# Nanobody mutations against Q9YBD5

The target was the protein with UniProt accession Q9YBD5.

Target sequence: MEGEGLLVRKIRSGVVIDHIPPGRAFTMLKALGLLPPRGYRWRIAVVINAESSKLGRKDILKIEGYKPRQRDLEVLGIIAPGATFNVIEDYKVVEKVKLKLPEESQGVLRCPNPTCITRKEREKAVSKMVLVSQDPPAYRCVYCGTTVMGDEIHDLISP

Starting nanobody (VHH), numbered sequentially: EVQLVESGGGVVQPGGSLRLSCAASGFTFSEYAMSWVRQAPGKGPEWVSSIYSSGGRTLYADSVKGRFTISRDNSKNTLYLQMNSLRPEDTALYYCAKDFYSWEGFDYSSQGTLVTVSS

Modelled complex:
């Protein structure tokens, strides 16, 4: 049974990310560039380890006043495929998206290999990582072949 | 405010060993990969080693493979570099850096720790 509306008050506008696998809420905040030392200005509620009828346990993020960017769905889909991304306006859900692993990532996942051509800022080669496994998630760099899987993929996201 | 404080440097003879530490604060250490970078006198920064946020995988520059070991303790917010079989060419100012990428900039937030290998 979901904890319907009881854990955190409704927000007037912003985003609510529900059904986050437990333990990933802060990884999501990092990926959005919203961790406190970096000049964040949004009111943020984080629920850790709530009950979930869908997952058993879940994390929830509510970010008041946040206007979602086009890349947010890709970034958050890498961290929590299957989670629900809700856009809230006037206390109502106006858009609902199920997050998914993107088949390709250009510019969001950066190759960790320091000798890769994409690591040279003066070069025009933008990182391109392609999905090679859904479960466990795995991505491979198209330029140098470096493959990263599981939770390590999260270390490759640039805010 | 992100702070990285390196320690453990010193003067050592060739073939000797040192263990460097990097104390991290002002960010969620366990969410980030970490790197060691060094800068020899008159040279640009050189990547040495990196470790994923979980501590499960490590990466090494060819020049240090087999001699240096990177590790981390997420419960203590501390990154380590065990340096064995030190050579004169390892002489440098050593820095830790957050993630795989940020070390390439000029403006590090720390003073580093000096390692001098001389006979």
């Amino acid at each position: 049974m979901e904890g319907e509306g009881l854990l955190v008050r409704k927000i007037r506008s912003g985003v609510v990310i529900d059904h986050i696998p437990p333990g990933r809420a802060f990884t999501m905040l990092k990926a959005l560039g919203l961790l406190p030392p970096r000049g964040y200005r949004w009111r943020i509620a984080v629920v850790i380890n709530a009950e979930s009828s869908k997952l058993g346990r879940k994390d929830i993020l509510k970010i008041e006043g946040y206007k979602p960017r086009q890349r947010d769905l890709e970034v958050l889909g890498i961290i929590a495929p299957g989670a629900t991304f809700n856009v809230i306006e006037d206390y109502k859900v106006v858009e609902k998206v199920k997050l998914k692993l993107p088949e390709e990532s250009q510019g969001v996942l950066r190759c960790p290999n320091p000798t890769c051509i994409t690591r040279k800022e003066r070069e025009k080669a933008v990182s391109k990582m392609v999905l090679v496994s859904q479960d466990p998630p795995a991505y491979r760099c198209v330029y140098c072949g470096t493959t990263v899987m599981g939770d390590e993929i999260h270390d490759l996201i640039s805010p | 405010e992100v702070q990285l404080v390196e320690s453990g440097g010193g003067v050592v003879q060739p073939g000797g060993s040192l263990r460097l530490s990097c104390a991290a604060s002002g960010f969620t250490f366990s969410e980030y990969a970490m790197s060691w970078v060094r800068q020899a006198p008159g040279k640009g920064p050189e990547w040495v080693s990196s470790i994923y946020s979980s501590g499960g995988r490590t990466l090494y520059a060819d020049s240090v493979k087999g001699r240096f070991t990177i590790s981390r303790d997420n419960s203590k917010n501390t990154l380590y570099l065990q340096m064995n079989s030190l050579r004169p060419e390892d002489t440098a100012l050593y820095y830790c850096a957050k993630d795989f990428y940020s070390w390439e900039g000029f403006d590090y937030s720390s003073q580093g720790t000096l390692v001098t290998v001389s006979s």

None of these binders was made or assayed; all structures and binding effects are predictions.

## D99->S and G105->H

The first variant changed D99 and G105 in the binder's CDR3 loop, neither of which had a stable contact with the target. The pair was predicted to weaken binding greatly, and the starting design remained the baseline.

The variant could not be placed reliably on the target, so there were no new contacts to interpret. One of the old residues may have helped shape the loop, whose F100, Y101 and E104 did engage the target.

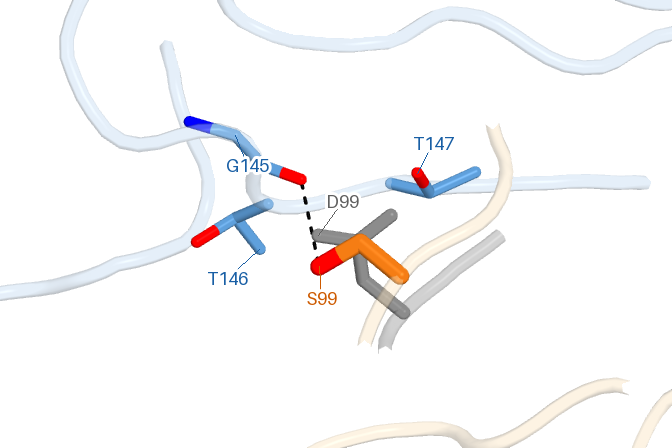
D99->S near target G145, T146 and T147, with the old binder overlaid on the new pose (old side chain gray, new one orange, target residues blue). The close-ups each come from a single predicted structure, whose polar contacts are dashed; the text counts only contacts that most of the models share.

## T28->H, G105->H, D107->S and Y108->R

Binder T28 only grazed target L35, while G105, D107 and Y108 made no lasting contact. Together the four mutations were computed to be favorable, and this variant became the baseline.

H28 packed against target L35, and H105 brushed target E121. S107 and R108 stayed out of the interface. A ring at position 28 plausibly covered the leucine better than threonine had, although no single mutation could be credited. Because G105->H was tolerated here, D99->S became the likelier cause of the first variant's result.

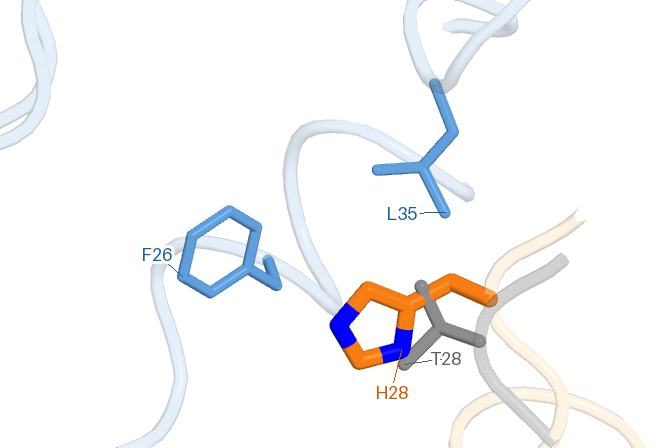
T28->H beside target F26 and L35.

## E31->Q, L59->W and E104->R

Binder E31 packed against target T27 and hydrogen-bonded to it, with a further backbone hydrogen bond to target K30. L59 rested on target P112, and E104 formed salt bridges with target R110 and R119. Predicted affinity was far lower with the three mutations, and they were discarded.

No reliable binding pose emerged. Charge repulsion was a likely cause, since E104->R put a positive side chain where an acid had paired with two arginines. The bulky tryptophan at position 59 could also have interfered.

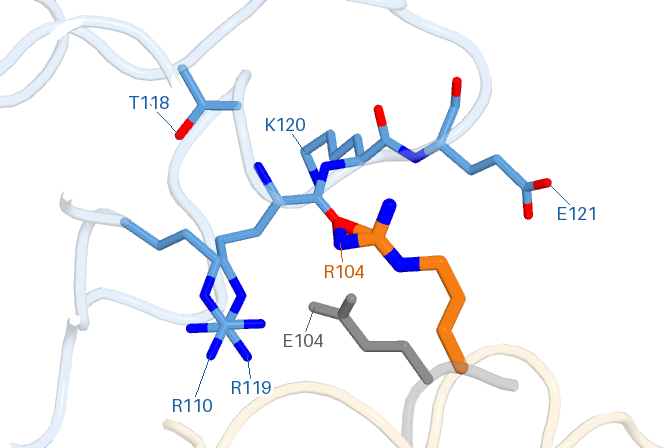
E104->R with target R110, R119 and E121.

## E31->Q

This variant isolated the mutation at binder E31, the partner of target T27 and K30. Predicted affinity was essentially unchanged, and the baseline kept its glutamate.

Q31 preserved both hydrogen bonds, though it no longer packed against T27. The position therefore seemed not to need a negative charge, as a neutral amide could make the same bonds. This also pointed to L59->W, E104->R or both as the source of the preceding loss.

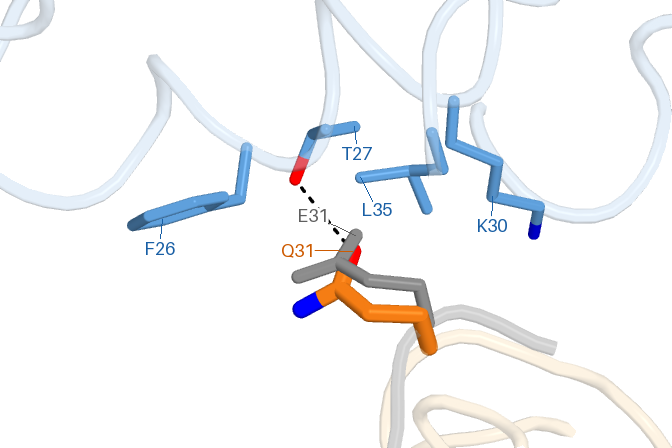
E31->Q among target F26, T27, K30 and L35.

## H28->W and A33->G

Binder H28 lay against target L35, and A33 against the helical target residue D155. Enlarging one and shrinking the other was computed to be about neutral, so neither mutation was kept.

W28 spread across target F26, L35 and P36, a nonpolar patch suited to an indole ring. G33 kept only a faint contact with D155, and binder F100 lost its packing on that residue too. A gain at position 28 may have offset a loss at 33, or both effects may have been small.

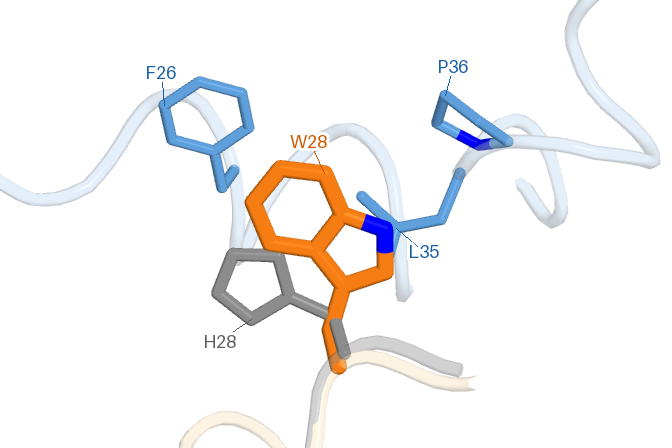
H28->W with target F26, L35 and P36.

## H28->W and W103->Y

Binder H28, on target L35, was replaced again, this time along with W103, which lightly touched target P114 and R119. The combination had little effect on predicted binding, and the baseline stood.

W28 again covered target F26, L35 and P36, and Y103 packed against target E121. Contacts around target R110 were rearranged: it gained a salt bridge to binder D99 but lost the one to E104, as well as the hydrogen bond from Y101 to its backbone. Binder F100 also came off target P112. These gains and losses may have roughly cancelled.

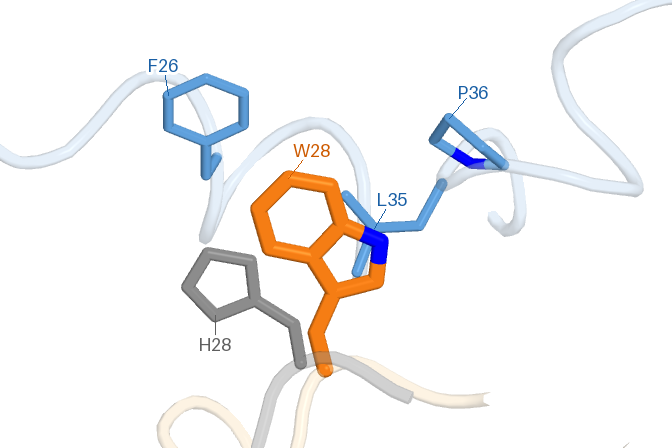
H28->W next to target F26, L35 and P36.

## H28->I and S102->K

Isoleucine replaced the binder histidine that packed on target L35, and lysine replaced S102, which had no consistent partner. The variant was computed to be probably unfavorable and was not carried forward.

I28 still packed on L35, and K102 found no partner. Binder Y101 lost its packing and hydrogen bond with target R110, and took over from F100 in making a backbone hydrogen bond to target R119. An added positive charge in a loop facing two arginines may have disturbed it, but the two mutations were not separated.

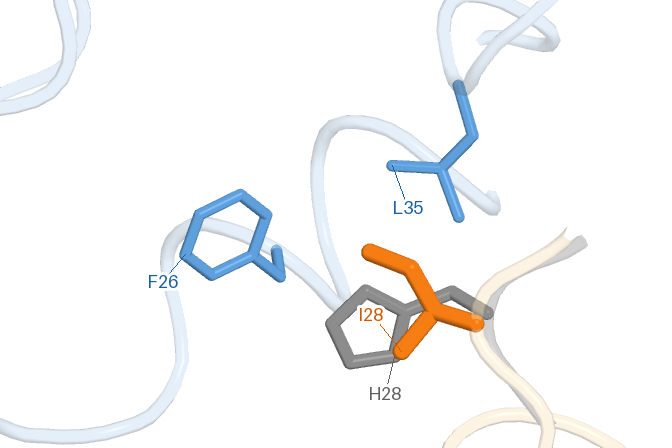
H28->I beside target F26 and L35.

## H28->W, W103->H and H105->K

In the baseline, binder H28 packed on target L35, W103 skimmed target P114 and R119, and H105 just reached target E121. Mutating all three was predicted to strengthen binding, which made this variant the baseline.

W28 packed on target F26, L35 and P36, and now also hydrogen-bonded to the P36 backbone. Neither H103 nor K105 held a steady contact. Binder D99 gained a salt bridge to target R110, while A33 lost its packing on target D155 and F100 lost its packing on target P112 and its backbone bond to R119.

The W28 hydrogen bond, absent from both earlier tryptophan variants, may have contributed. Those variants had been neutral, however, so the gain could not be assigned to tryptophan alone.

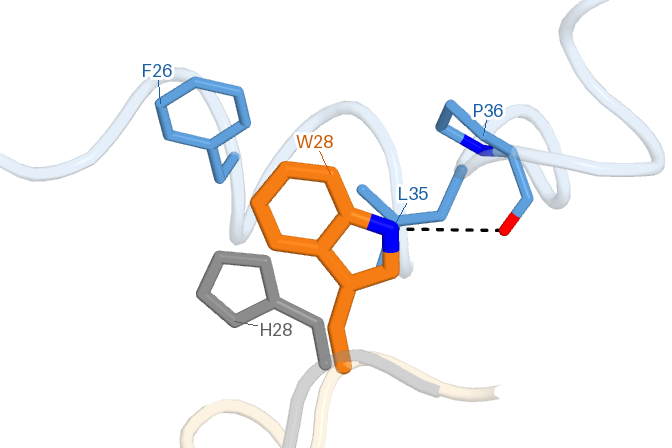
H28->W shown with target F26, L35 and P36.

## Y32->H and H103->W

Binder Y32 packed against target K30, whereas H103 had no regular contact. Predicted affinity was lower for this pair, and the baseline was retained.

H32 still met K30, and W103 grazed target R119. Binder A33, F100 and E104 recovered contacts with target D155, P112 and R110, respectively. In CDR1, however, W28 lost both its packing and its hydrogen bond with target P36, and E31 lost packing on target F26. The larger tyrosine ring may have helped hold CDR1 against this surface, though its role was not isolated.

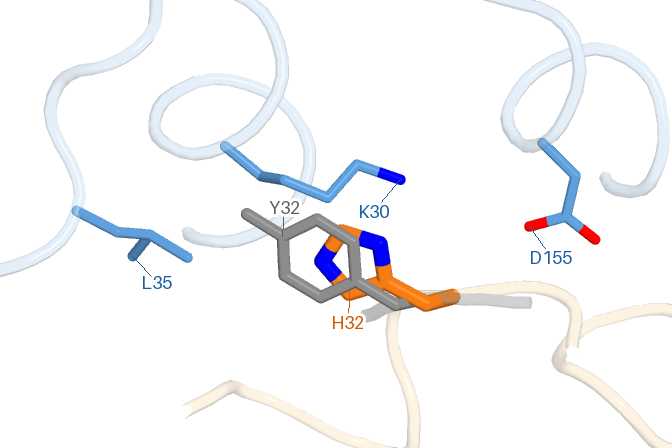
Y32->H with target K30, L35 and D155.

## S30->Y, H103->W, F106->H and S107->D

None of the binder residues S30, H103, F106 and S107 contacted the target consistently. Their joint replacement was computed to be slightly favorable, and all four mutations entered the baseline, returning positions 103 and 107 to their starting residues.

Y30 made a glancing contact with target F26, as did W103 with target R119. H106 and D107 had no steady partners. Binder A33 regained its packing on target D155, F100 its backbone bond to R119, and Y101 its bond to the target R110 backbone, while the D99 salt bridge was lost.

The small gain may have come from these restored contacts or from the new aromatic ring near F26. The tolerance of H103->W here also suggested that Y32->H had caused the previous loss.

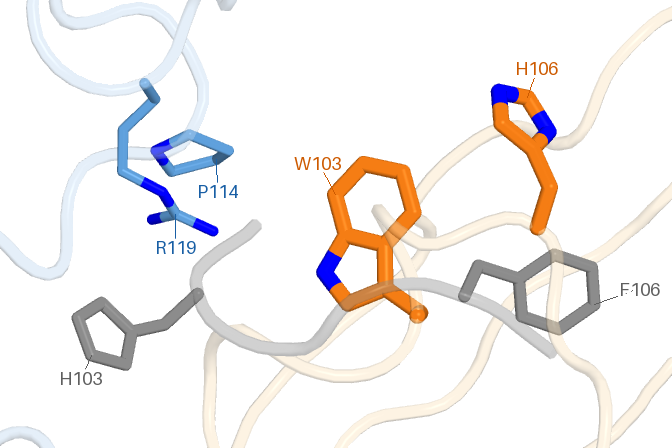
H103->W and F106->H with target P114 and R119, the old binder overlaid on the new pose.

## Y30->S and K98->A

This variant removed the light contact of binder Y30 with target F26 and shortened K98, which had no stable target partner. It was predicted to weaken binding and was set aside.

Neither S30 nor A98 engaged the target. Binder D99 regained its salt bridge to target R110, but W28 lost its hydrogen bond to target P36, E31 its packing on target T27, and F100 its packing on target D155. The losses spanned two loops, suggesting that one or both old residues had helped position their neighbors.

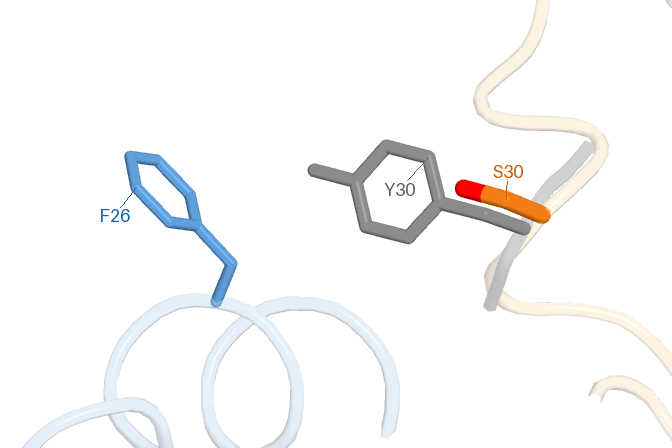
Y30->S beside target F26.

## Y30->S and S102->N

Binder Y30, at the edge of target F26, was again changed to serine, now together with S102, which lacked a steady contact. Predicted affinity was lower, leaving the baseline unchanged.

S30 made no lasting contact, and N102 only brushed target R119. Binder W103 packed on R119, and the backbone bond to that arginine passed from F100 to Y101. Target R110 gained a salt bridge to D99 but lost its hydrogen bond from Y101.

Binder E31 again lost its packing on target T27. Both Y30->S variants shared this change and a lower predicted affinity, so Y30 plausibly helped seat CDR1 despite its slight direct contact.

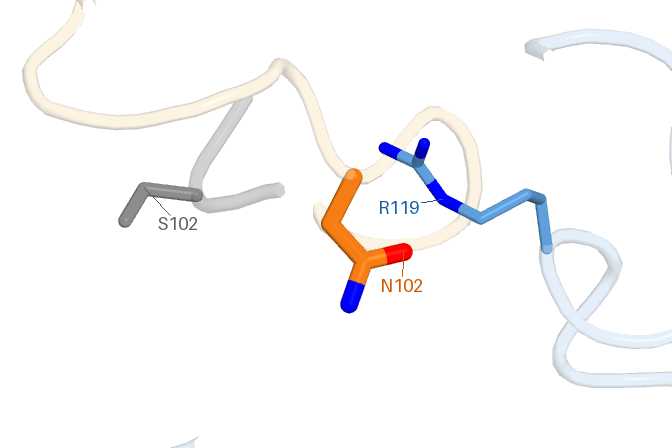
S102->N near target R119, with the old binder overlaid on the new pose.

## F27->Y and L59->M

Binder F27 had no steady target contact, and L59 only just reached target P112 in this baseline. The two conservative mutations were computed to be favorable, and both were carried forward.

M59 packed against P112, while Y27 stayed out of contact. The flexible, unbranched methionine may have fitted the proline ring better than leucine, without the bulk of the tryptophan tried earlier. An indirect contribution from Y27 could not be excluded.

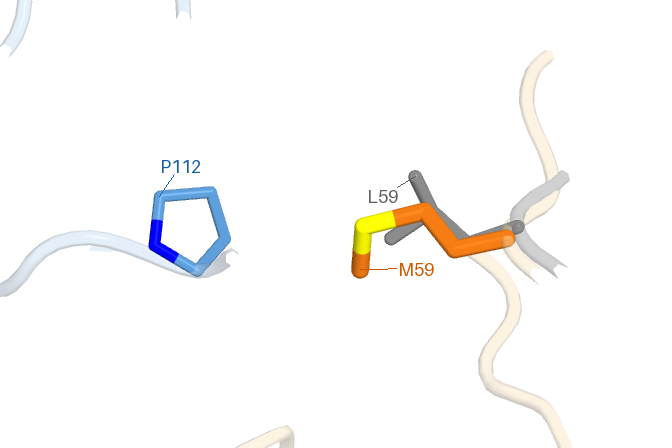
L59->M beside target P112.

## A33->H

The methyl group of binder A33 packed against target D155. Histidine in its place was predicted to weaken binding severely, and the baseline kept alanine.

The variant had no dependable pose on the target. As the only mutation, A33->H accounted for the loss, most likely because the ring did not fit beside a helix already contacted by binder Y52, S53 and F100.

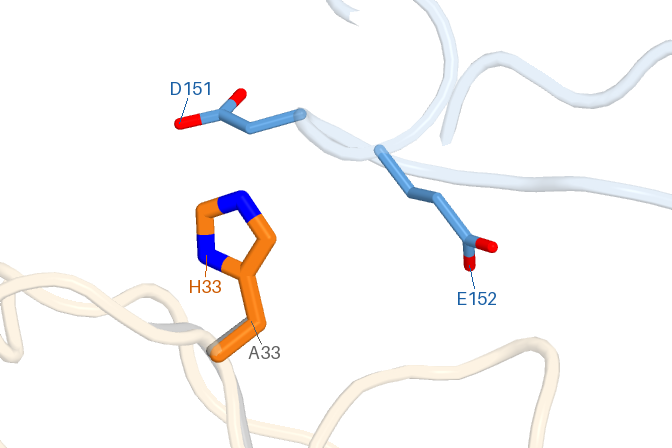
A33->H near target D151 and E152, with the old binder overlaid on the new pose.

## Final design

The best design was the variant that added F27->Y and L59->M. It differed from the start by F27->Y, T28->W, S30->Y, L59->M, G105->K, F106->H and Y108->R. Its predicted affinity was far higher than that of the starting nanobody, and its interface was modelled with confidence.

Final sequence: EVQLVESGGGVVQPGGSLRLSCAASGYWFYEYAMSWVRQAPGKGPEWVSSIYSSGGRTMYADSVKGRFTISRDNSKNTLYLQMNSLRPEDTALYYCAKDFYSWEKHDRSSQGTLVTVSS

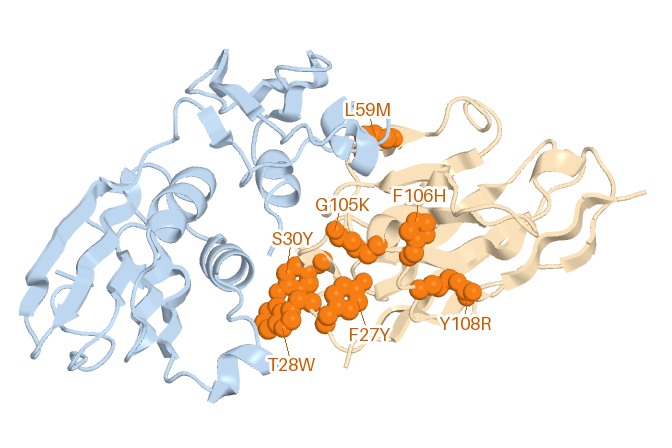
The final complex, with the target pale blue, the binder pale orange and side chains that differ from the start as orange spheres.

## What the predictions favored

At the target's F26, L35 and P36 patch, the predictions favored designs with tryptophan at binder position 28 when it both covered the patch and hydrogen-bonded to the P36 backbone. Nearby, they favored tyrosines at binder positions 30 and 32, and accepted either glutamate or glutamine at 31 as the hydrogen-bond partner of target T27.

Against the target helix bearing E152 and D155, the favored binder kept a small alanine at 33, packing from Y52, hydrogen bonds from S53 and a salt bridge from R57. Target P112 and P114 were met by the nonpolar binder residues M59, F100 and W47. Target R110 and R119 were engaged by aromatic Y101 and acidic E104.

The clearest thing to avoid was a bulky residue such as histidine at binder position 33. Variants with several mutations also argued, less directly, against a positive charge at 104 or possibly 102, tryptophan at 59, and the loss of Y30, Y32 or D99. A residue with little or no target contact was not necessarily free to change.